# A minibinder for a bacterial nucleoside triphosphate pyrophosphatase

The target is a bacterial nucleoside triphosphate pyrophosphatase.

Target sequence: MSLIQRNVVLASGSPYRKRLLEEAGVAFRVVVSHVDEDLHPHDEPHAYVRSLASRKAMAVVPSCPDALVIAADTICTWRGRIINKPADEADARRMIAEACDARLQRVITGVCVVDSRDMTTLSFAECSIVEMRPASAEQIDAYVRSGEPMGKCGALAIESSGSFVARYEGSYANIMGLPVERLLPVLLKLDA

Starting binder: MSEKEKLKKELREALKEVIQGVNEAYIKIYAEALKKGRLTEKEDLEKQVELIFILKEAIREVSR

Here is the predicted structure of the unmutated complex.
């Protein structure tokens, strides 16, 4: 039984986002559309992720005429720069080494909810802070060979990278890609 | 379809376009307010919830 009676669509293929929404007690279906994500952002990181989440949700809306459509976009930043997904293993090694050297990174997720019945839209962003430990080249090589970095911004999956992480501040669910603590109360209010 | 119903449909479609523009404008306003320390992330979400219900009421009124 779902906490939300309205049809819910998750506009994301992320296994982490699927799991987070499932664990929050929400029934949903997945519909993903292609969105051009290779823009070079000059916007403030919170505005950037909200805009991209909005584009992802809007791309799905035509397929879902009576739903609460949820999209999200997650970035990592350190030293004032937005960090993308690694292109290959060499890029992943470089990213992890830079993250550990920078010591602090911010994980920022933008979320957009569109009510496709009337096109009303809500968006927000959530920031968590991750403090990194220094790491040796050997530790970094082992993690990259595990395959865990590929497909993840900043090349680190929080669940598998505990030895690199000293501590974190803020929502763990946000670091995983969907701040369900903020999202679920919103869905409950829109459930009419 | 009557001319009145055709006009209501046209107004609803036009309003959907305006709503998309409002969301885009609000994202820019939010970024400015955060940069200046005028809003927290929690306050922004509370305002977004208030705004969405204001817009839903406006749509309901146009549809009557």
């Amino acid at each position: 039984m779902s906490l939300i009676q309205r049809n819910v669509v998750l506009a994301s293929g992320s296994p982490y986002r699927k799991r987070l929404l499932e664990e929050a007690g929400v029934a949903f279906r997945v519909v993903v559309s292609h969105v051009d994500e290779d823009l070079h952002p000059h916007d403030e990181p919170h505005a950037y992720v909200r805009s991209l989440a909005s584009r992802k949700a809007m791309a799905v809306v035509p397929s879902c005429p009576d739903a609460l459509v949820i999209a999200a976009d997650t970035i990592c930043t350190w030293r004032g720069r937005i960090i993308n997904k690694p292109a290959d293993e060499a890029d992943a090694r470089r990213m992890i080494a830079e993250a550990c050297d920078a010591r602090l990174q911010r994980v920022i997720t933008g979320v957009c909810v569109v009510d496709s019945r009337d096109m009303t839209t809500l968006s927000f962003a959530e920031c968590s802070i991750v403090e990194m430990r220094p790491a040796s080249a050997e530790q970094i090589d082992a993690y990259v060979r595990s395959g865990e970095p590929m497909g993840k911004c900043g090349a680190l999956a929080i669940e598998s990278s505990g030895s690199f992480v000293a501590r974190y501040e803020g929502s763990y669910a946000n670091i995983m890609g969907l701040p369900v603590e903020r999202l679920l109360p919103v869905l409950l209010k829109l459930d009419a | 379809m009557s001319e009145k119903e055709k006009l209501k449909k046209e107004l609803r479609e036009a309003l959907k376009e305006v709503i998309q523009g409002v969301n885009e404008a609000y994202i820019k306003i939010y970024a400015e307010a955060l940069k200046k320390g005028r809003l927290t992330e929690k306050e922004d979400l509370e305002k977004q919830v208030e705004l969405i219900f204001i817009l839903k009421e406006a749509i309901r009124e146009v549809s009557r």

Every structure and every effect on binding described here comes from computation, not experiment.

## Along the second helix

The first design carries E41A, in the binder's second helix, and predicted binding worsens sharply. In the starting design, E41 hydrogen-bonds to target H46 and rests against target E126, an awkward pairing of negative charges. Alanine removes that repulsion, yet the variant cannot be placed reliably on the target. The glutamate's hydrogen bond may be worth more than the repulsion costs. The starting design remains the incumbent, the best so far and the basis for the next mutation.

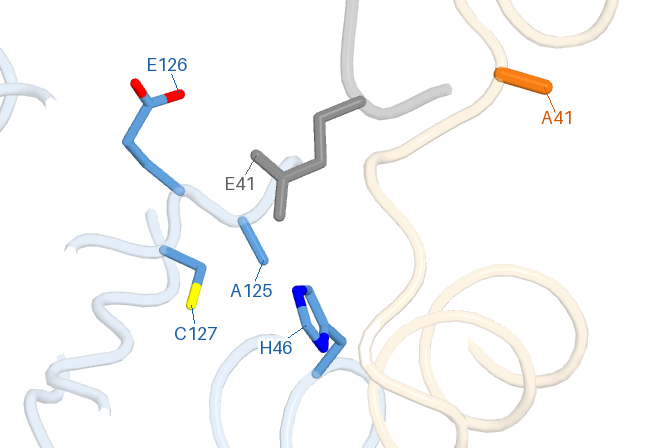
E41A is laid onto the earlier pose, with the old side chain gray, the new one orange, and target H46, A125, E126 and C127 blue. Here and below, any dashes link polar atoms that lie close in one sampled model; a bond that most other predictions lack is treated as absent in the text.

The predicted outcome for I52L, further along the same helix, is a large loss. Binder I52 nestles among target T120, T121, L122 and L190, whereas the leucine variant has no convincing bound arrangement. The two side chains are equal in size and similarly greasy, so this patch probably cares about shape: isoleucine branches closer to the backbone.

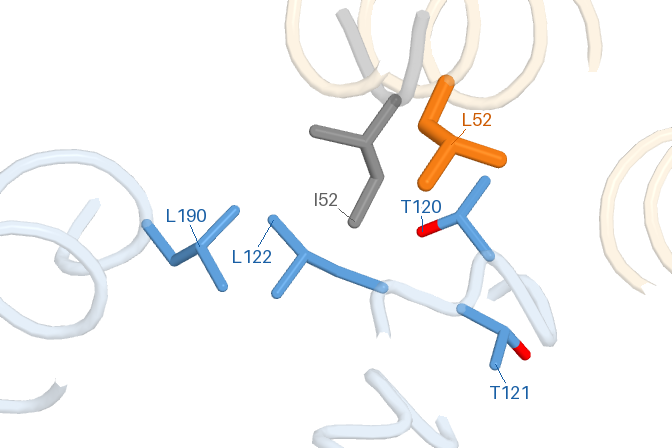
I52L is overlaid on the earlier pose beside target T120, T121, L122 and L190.

Against the incumbent, E41R is predicted to make a far poorer binder. A positive charge beside target E126 looks attractive on paper, but the way the proteins meet becomes uncertain. Arginine is longer than glutamate and cannot accept a hydrogen bond through its side chain, which may make it a poor partner for target H46.

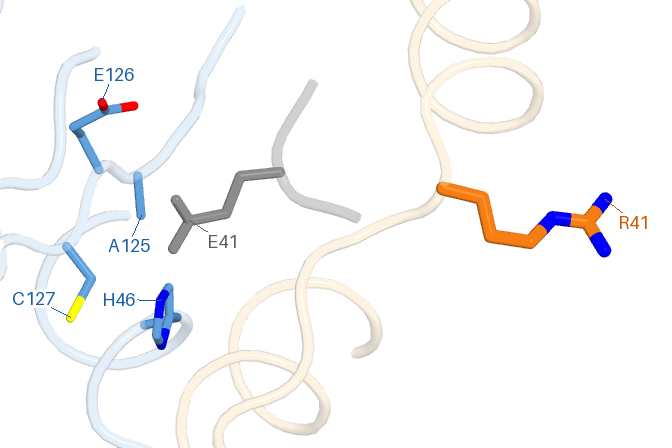
E41R is overlaid on the earlier pose near target H46 and E126.

## Along the first helix

I19R, in the binder's first helix, greatly weakens predicted binding. The isoleucine lies against target T120, and with arginine there is no dependable pose to inspect. A long, charged side chain may simply fit badly where a compact nonpolar one sits.

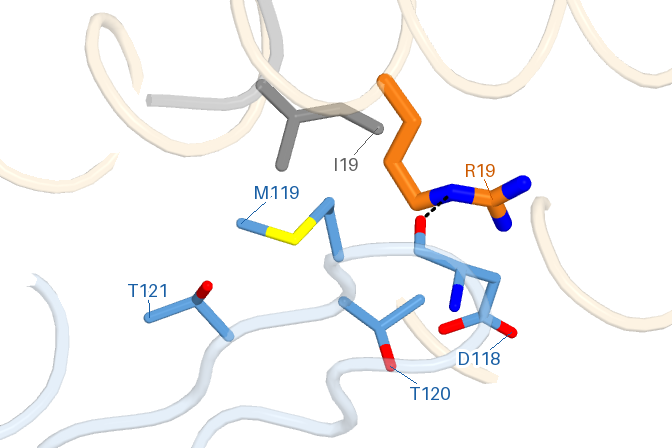
I19R is shown with target D118, M119, T120 and T121.

The L11A variant is predicted to bind the target better, and it becomes the incumbent. The contacts do not explain why. Neither leucine nor alanine at this first-helix position touches the target consistently, and elsewhere binder Q48 even loses its packing against target S123.

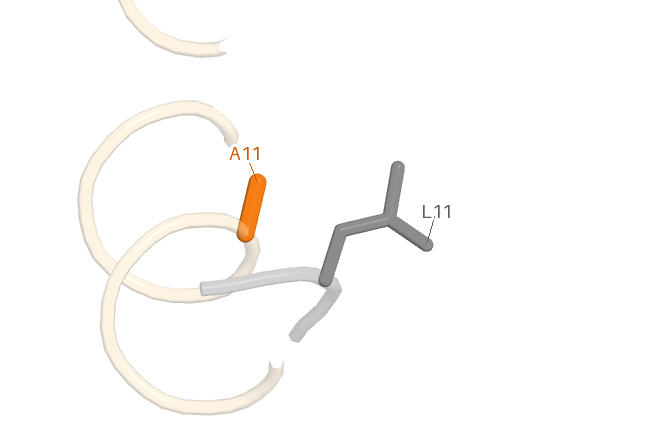
L11A is shown with no target residue close enough to draw.

Next comes A31E, later in the first helix, and predicted binding improves. In the incumbent, A31 has no lasting contact with the target. Glutamate reaches target A47 and R50, packing against both and forming a salt bridge with the arginine. That pairing of opposite charges is the likely source of the gain, and the incumbent is now L11A/A31E.

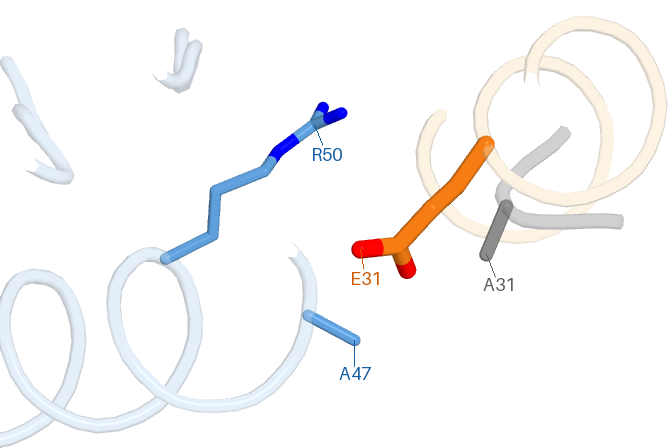
A31E is shown beside target A47 and R50.

## The charged contacts

For K56S, in the second helix, the computed outcome is a heavy loss relative to the incumbent. Binder K56 forms salt bridges with target D115 and D118 and hydrogen-bonds to T120. Serine has neither the charge nor the reach to do the same, which plausibly explains why the variant finds no clear seat on the target.

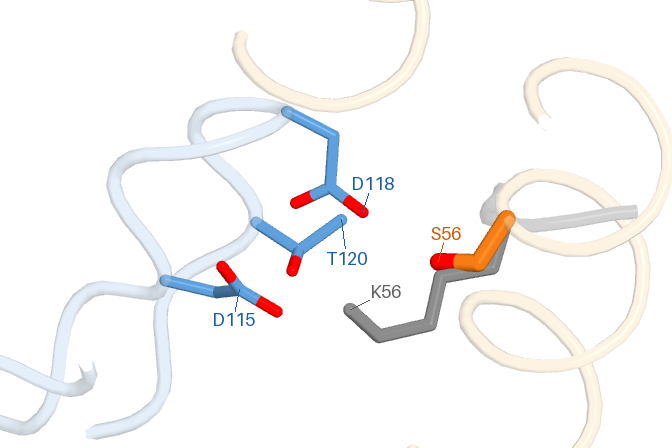
K56S is overlaid on the earlier pose with target D115, D118 and T120.

Set against the incumbent, E31Q is expected to leave a much weaker binder. Glutamine keeps roughly the shape that lies against target A47 and R50, but it is neutral, and the complex is no longer predicted with confidence. So close a substitution points to the salt bridge as the glutamate's main contribution.

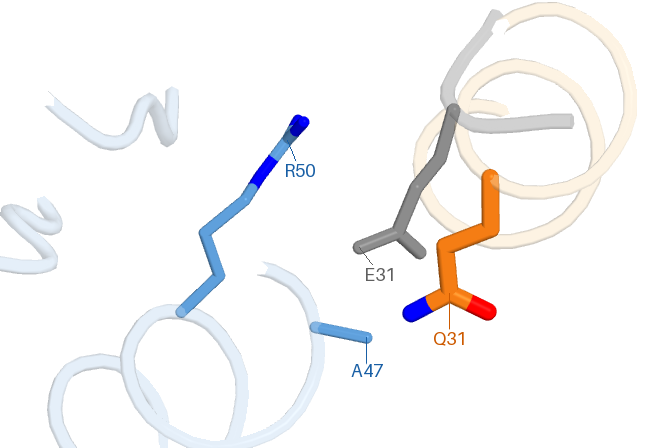
E31Q is overlaid on the earlier pose beside target A47 and R50.

Back in the second helix, E41S severely weakens modelled binding. In the current incumbent, E41 still sits near target E126 but makes a salt bridge with target R182. With serine, no reliable pose emerges. Alanine, arginine and serine all fare badly here, suggesting a need for the carboxylate, whether its partner is H46 or R182.

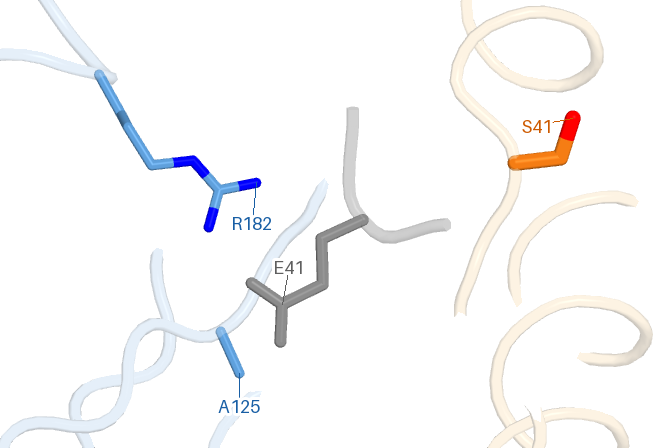
E41S is overlaid on the earlier pose near target A125 and R182.

The E31R variant binds far worse in the prediction. It swaps the glutamate that touches target A47 and pairs with R50 for another positive charge, and the binder's placement becomes doubtful. Losing the salt bridge is a likely cause, perhaps compounded by repulsion from R50.

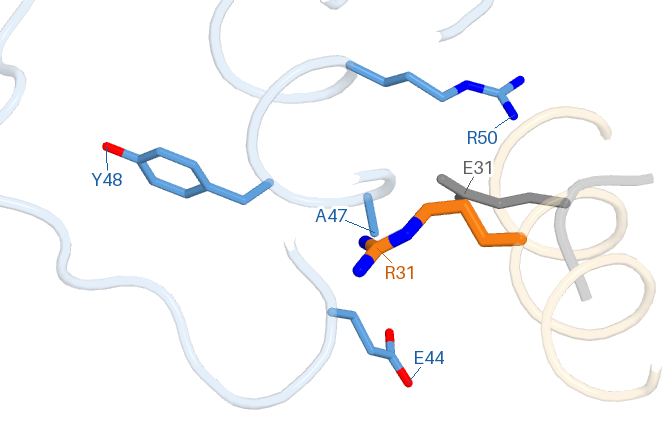
E31R is overlaid on the earlier pose among target E44, A47, Y48 and R50.

## Around the target's D118 loop and the adjoining strand

With R12W, early in the first helix, predicted binding improves. Binder R12 has no steady partner on the target, while tryptophan settles against D118 in a target loop. Arginine might seem the natural match for an aspartate, but the broad ring appears to offer more useful contact from this position. The incumbent becomes L11A/R12W/A31E.

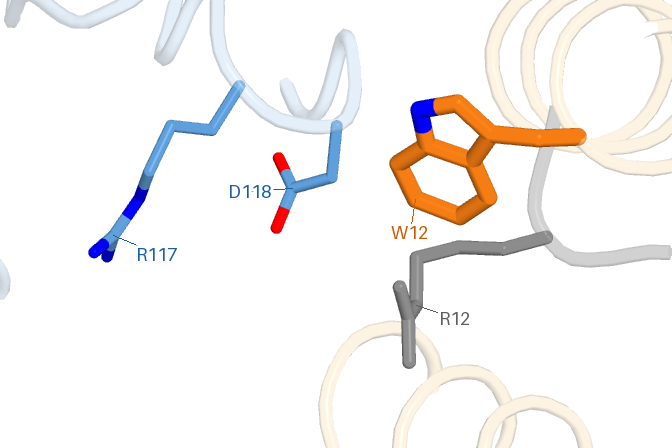
R12W is shown next to target R117 and D118.

The predicted result for N23Q, compared with this new incumbent, is a loss. Binder N23, midway along the first helix, touches target T121 and hydrogen-bonds to its backbone. Glutamine keeps both interactions and adds contact with target T120, as does binder I19. However, binder K16 loses its packing against target D118, and binder I27 and I52 lose theirs against T121. The extra methylene seems to preserve the hydrogen bond at the expense of the surrounding fit.

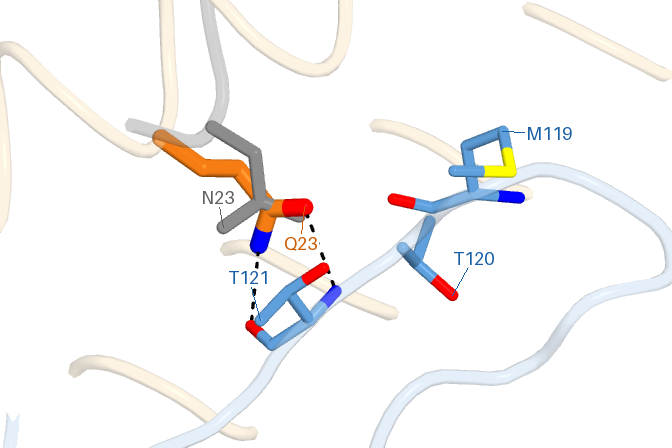
N23Q is shown alongside target M119, T120 and T121.

Against the incumbent, I52A is predicted to give a poorer binder. Where isoleucine fills the space among target T120, T121, L122 and L190, alanine only grazes T120 and L122. Contacts appear elsewhere, including a hydrogen bond from binder E41 to target H46, but the salt bridge from binder E31 to target R50 disappears. Together with I52L, this suggests that the patch needs both the bulk and the shape of isoleucine.

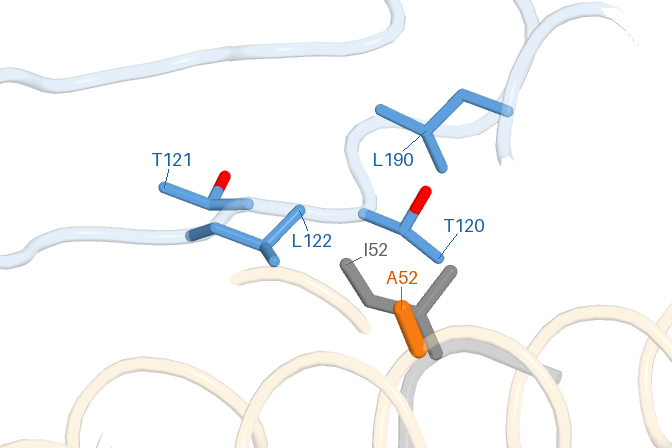
I52A is shown with target T120, T121, L122 and L190.

In the first helix, I19W weakens computed binding dramatically. The incumbent's I19 only brushes target D118, M119 and T120, which might look like room to grow, yet tryptophan leaves the complex without a well-defined arrangement. As with arginine, the larger side chain may crowd this stretch of the target.

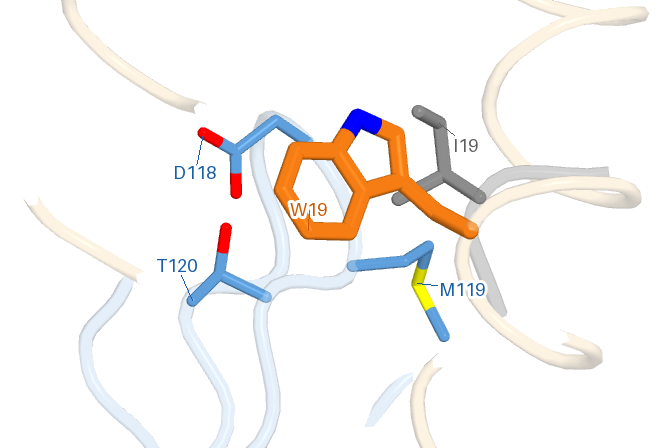
I19W is shown near target D118, M119 and T120.

## Beside the target's R50 helix

The E31Y variant is predicted to bind the target far worse. Tyrosine spreads across target E44, H46, A47 and R50, replacing the salt bridge to R50 with a hydrogen bond, and the binder shifts. Its W12 and I19 gain contact with target M119, and its E24 pairs with target R55. Meanwhile, binder K16 and Q20 lose their packing against target D118 and M119, respectively, and binder N23 loses its hydrogen bond to the T121 backbone. The new contacts apparently cannot make up for the missing charge and the disturbed fit.

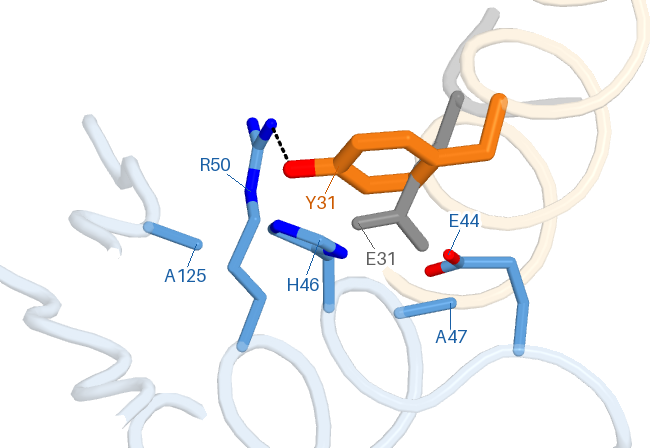
E31Y is shown with the old binder laid onto the new pose, near target E44, H46, A47, R50 and A125.

## What this target wants from a binder

The best design is L11A/R12W/A31E. It is predicted to bind far better than the starting design, with a confidently modelled interface.

Final binder: MSEKEKLKKEAWEALKEVIQGVNEAYIKIYEEALKKGRLTEKEDLEKQVELIFILKEAIREVSR

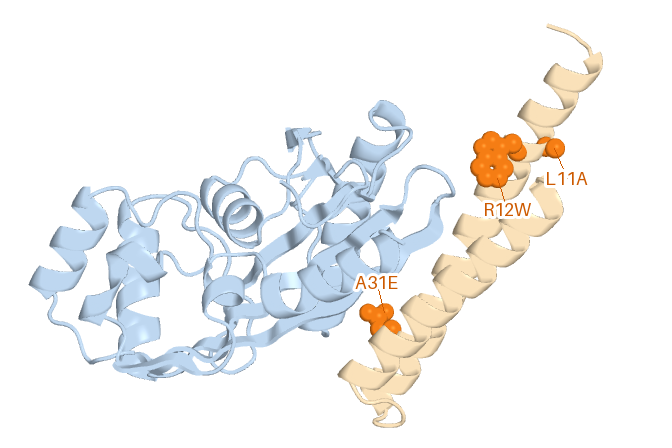
The whole final complex shows the target in pale blue and the binder in pale orange, with the L11A/R12W/A31E side chains as orange spheres.

The predictions favor matched charges at several sites: binder E31 and D44 facing target R50, binder E41 facing R182, and binder K56 facing D115 and D118. Every tested replacement of E31, E41 or K56 brings a large predicted loss.

They also favor a close nonpolar fit along the second helix, with isoleucine at binder position 52 against target T120, T121, L122 and L190. Binder L45 and F53 extend that surface over target F124, V186 and L190, although neither is tested by mutation. Binder N23 and the untested Q48 supply amides that hydrogen-bond to the target strand's backbone at T121 and S123, and position 23 prefers asparagine to glutamine. Early in the first helix, tryptophan at binder position 12 adds contact with target D118, while alanine at 11 helps for reasons the contacts do not reveal.

The changes to avoid, according to these predictions, are neutralizing or reversing the paired charges, reshaping or shrinking binder I52, lengthening N23, and putting a large side chain at position 19.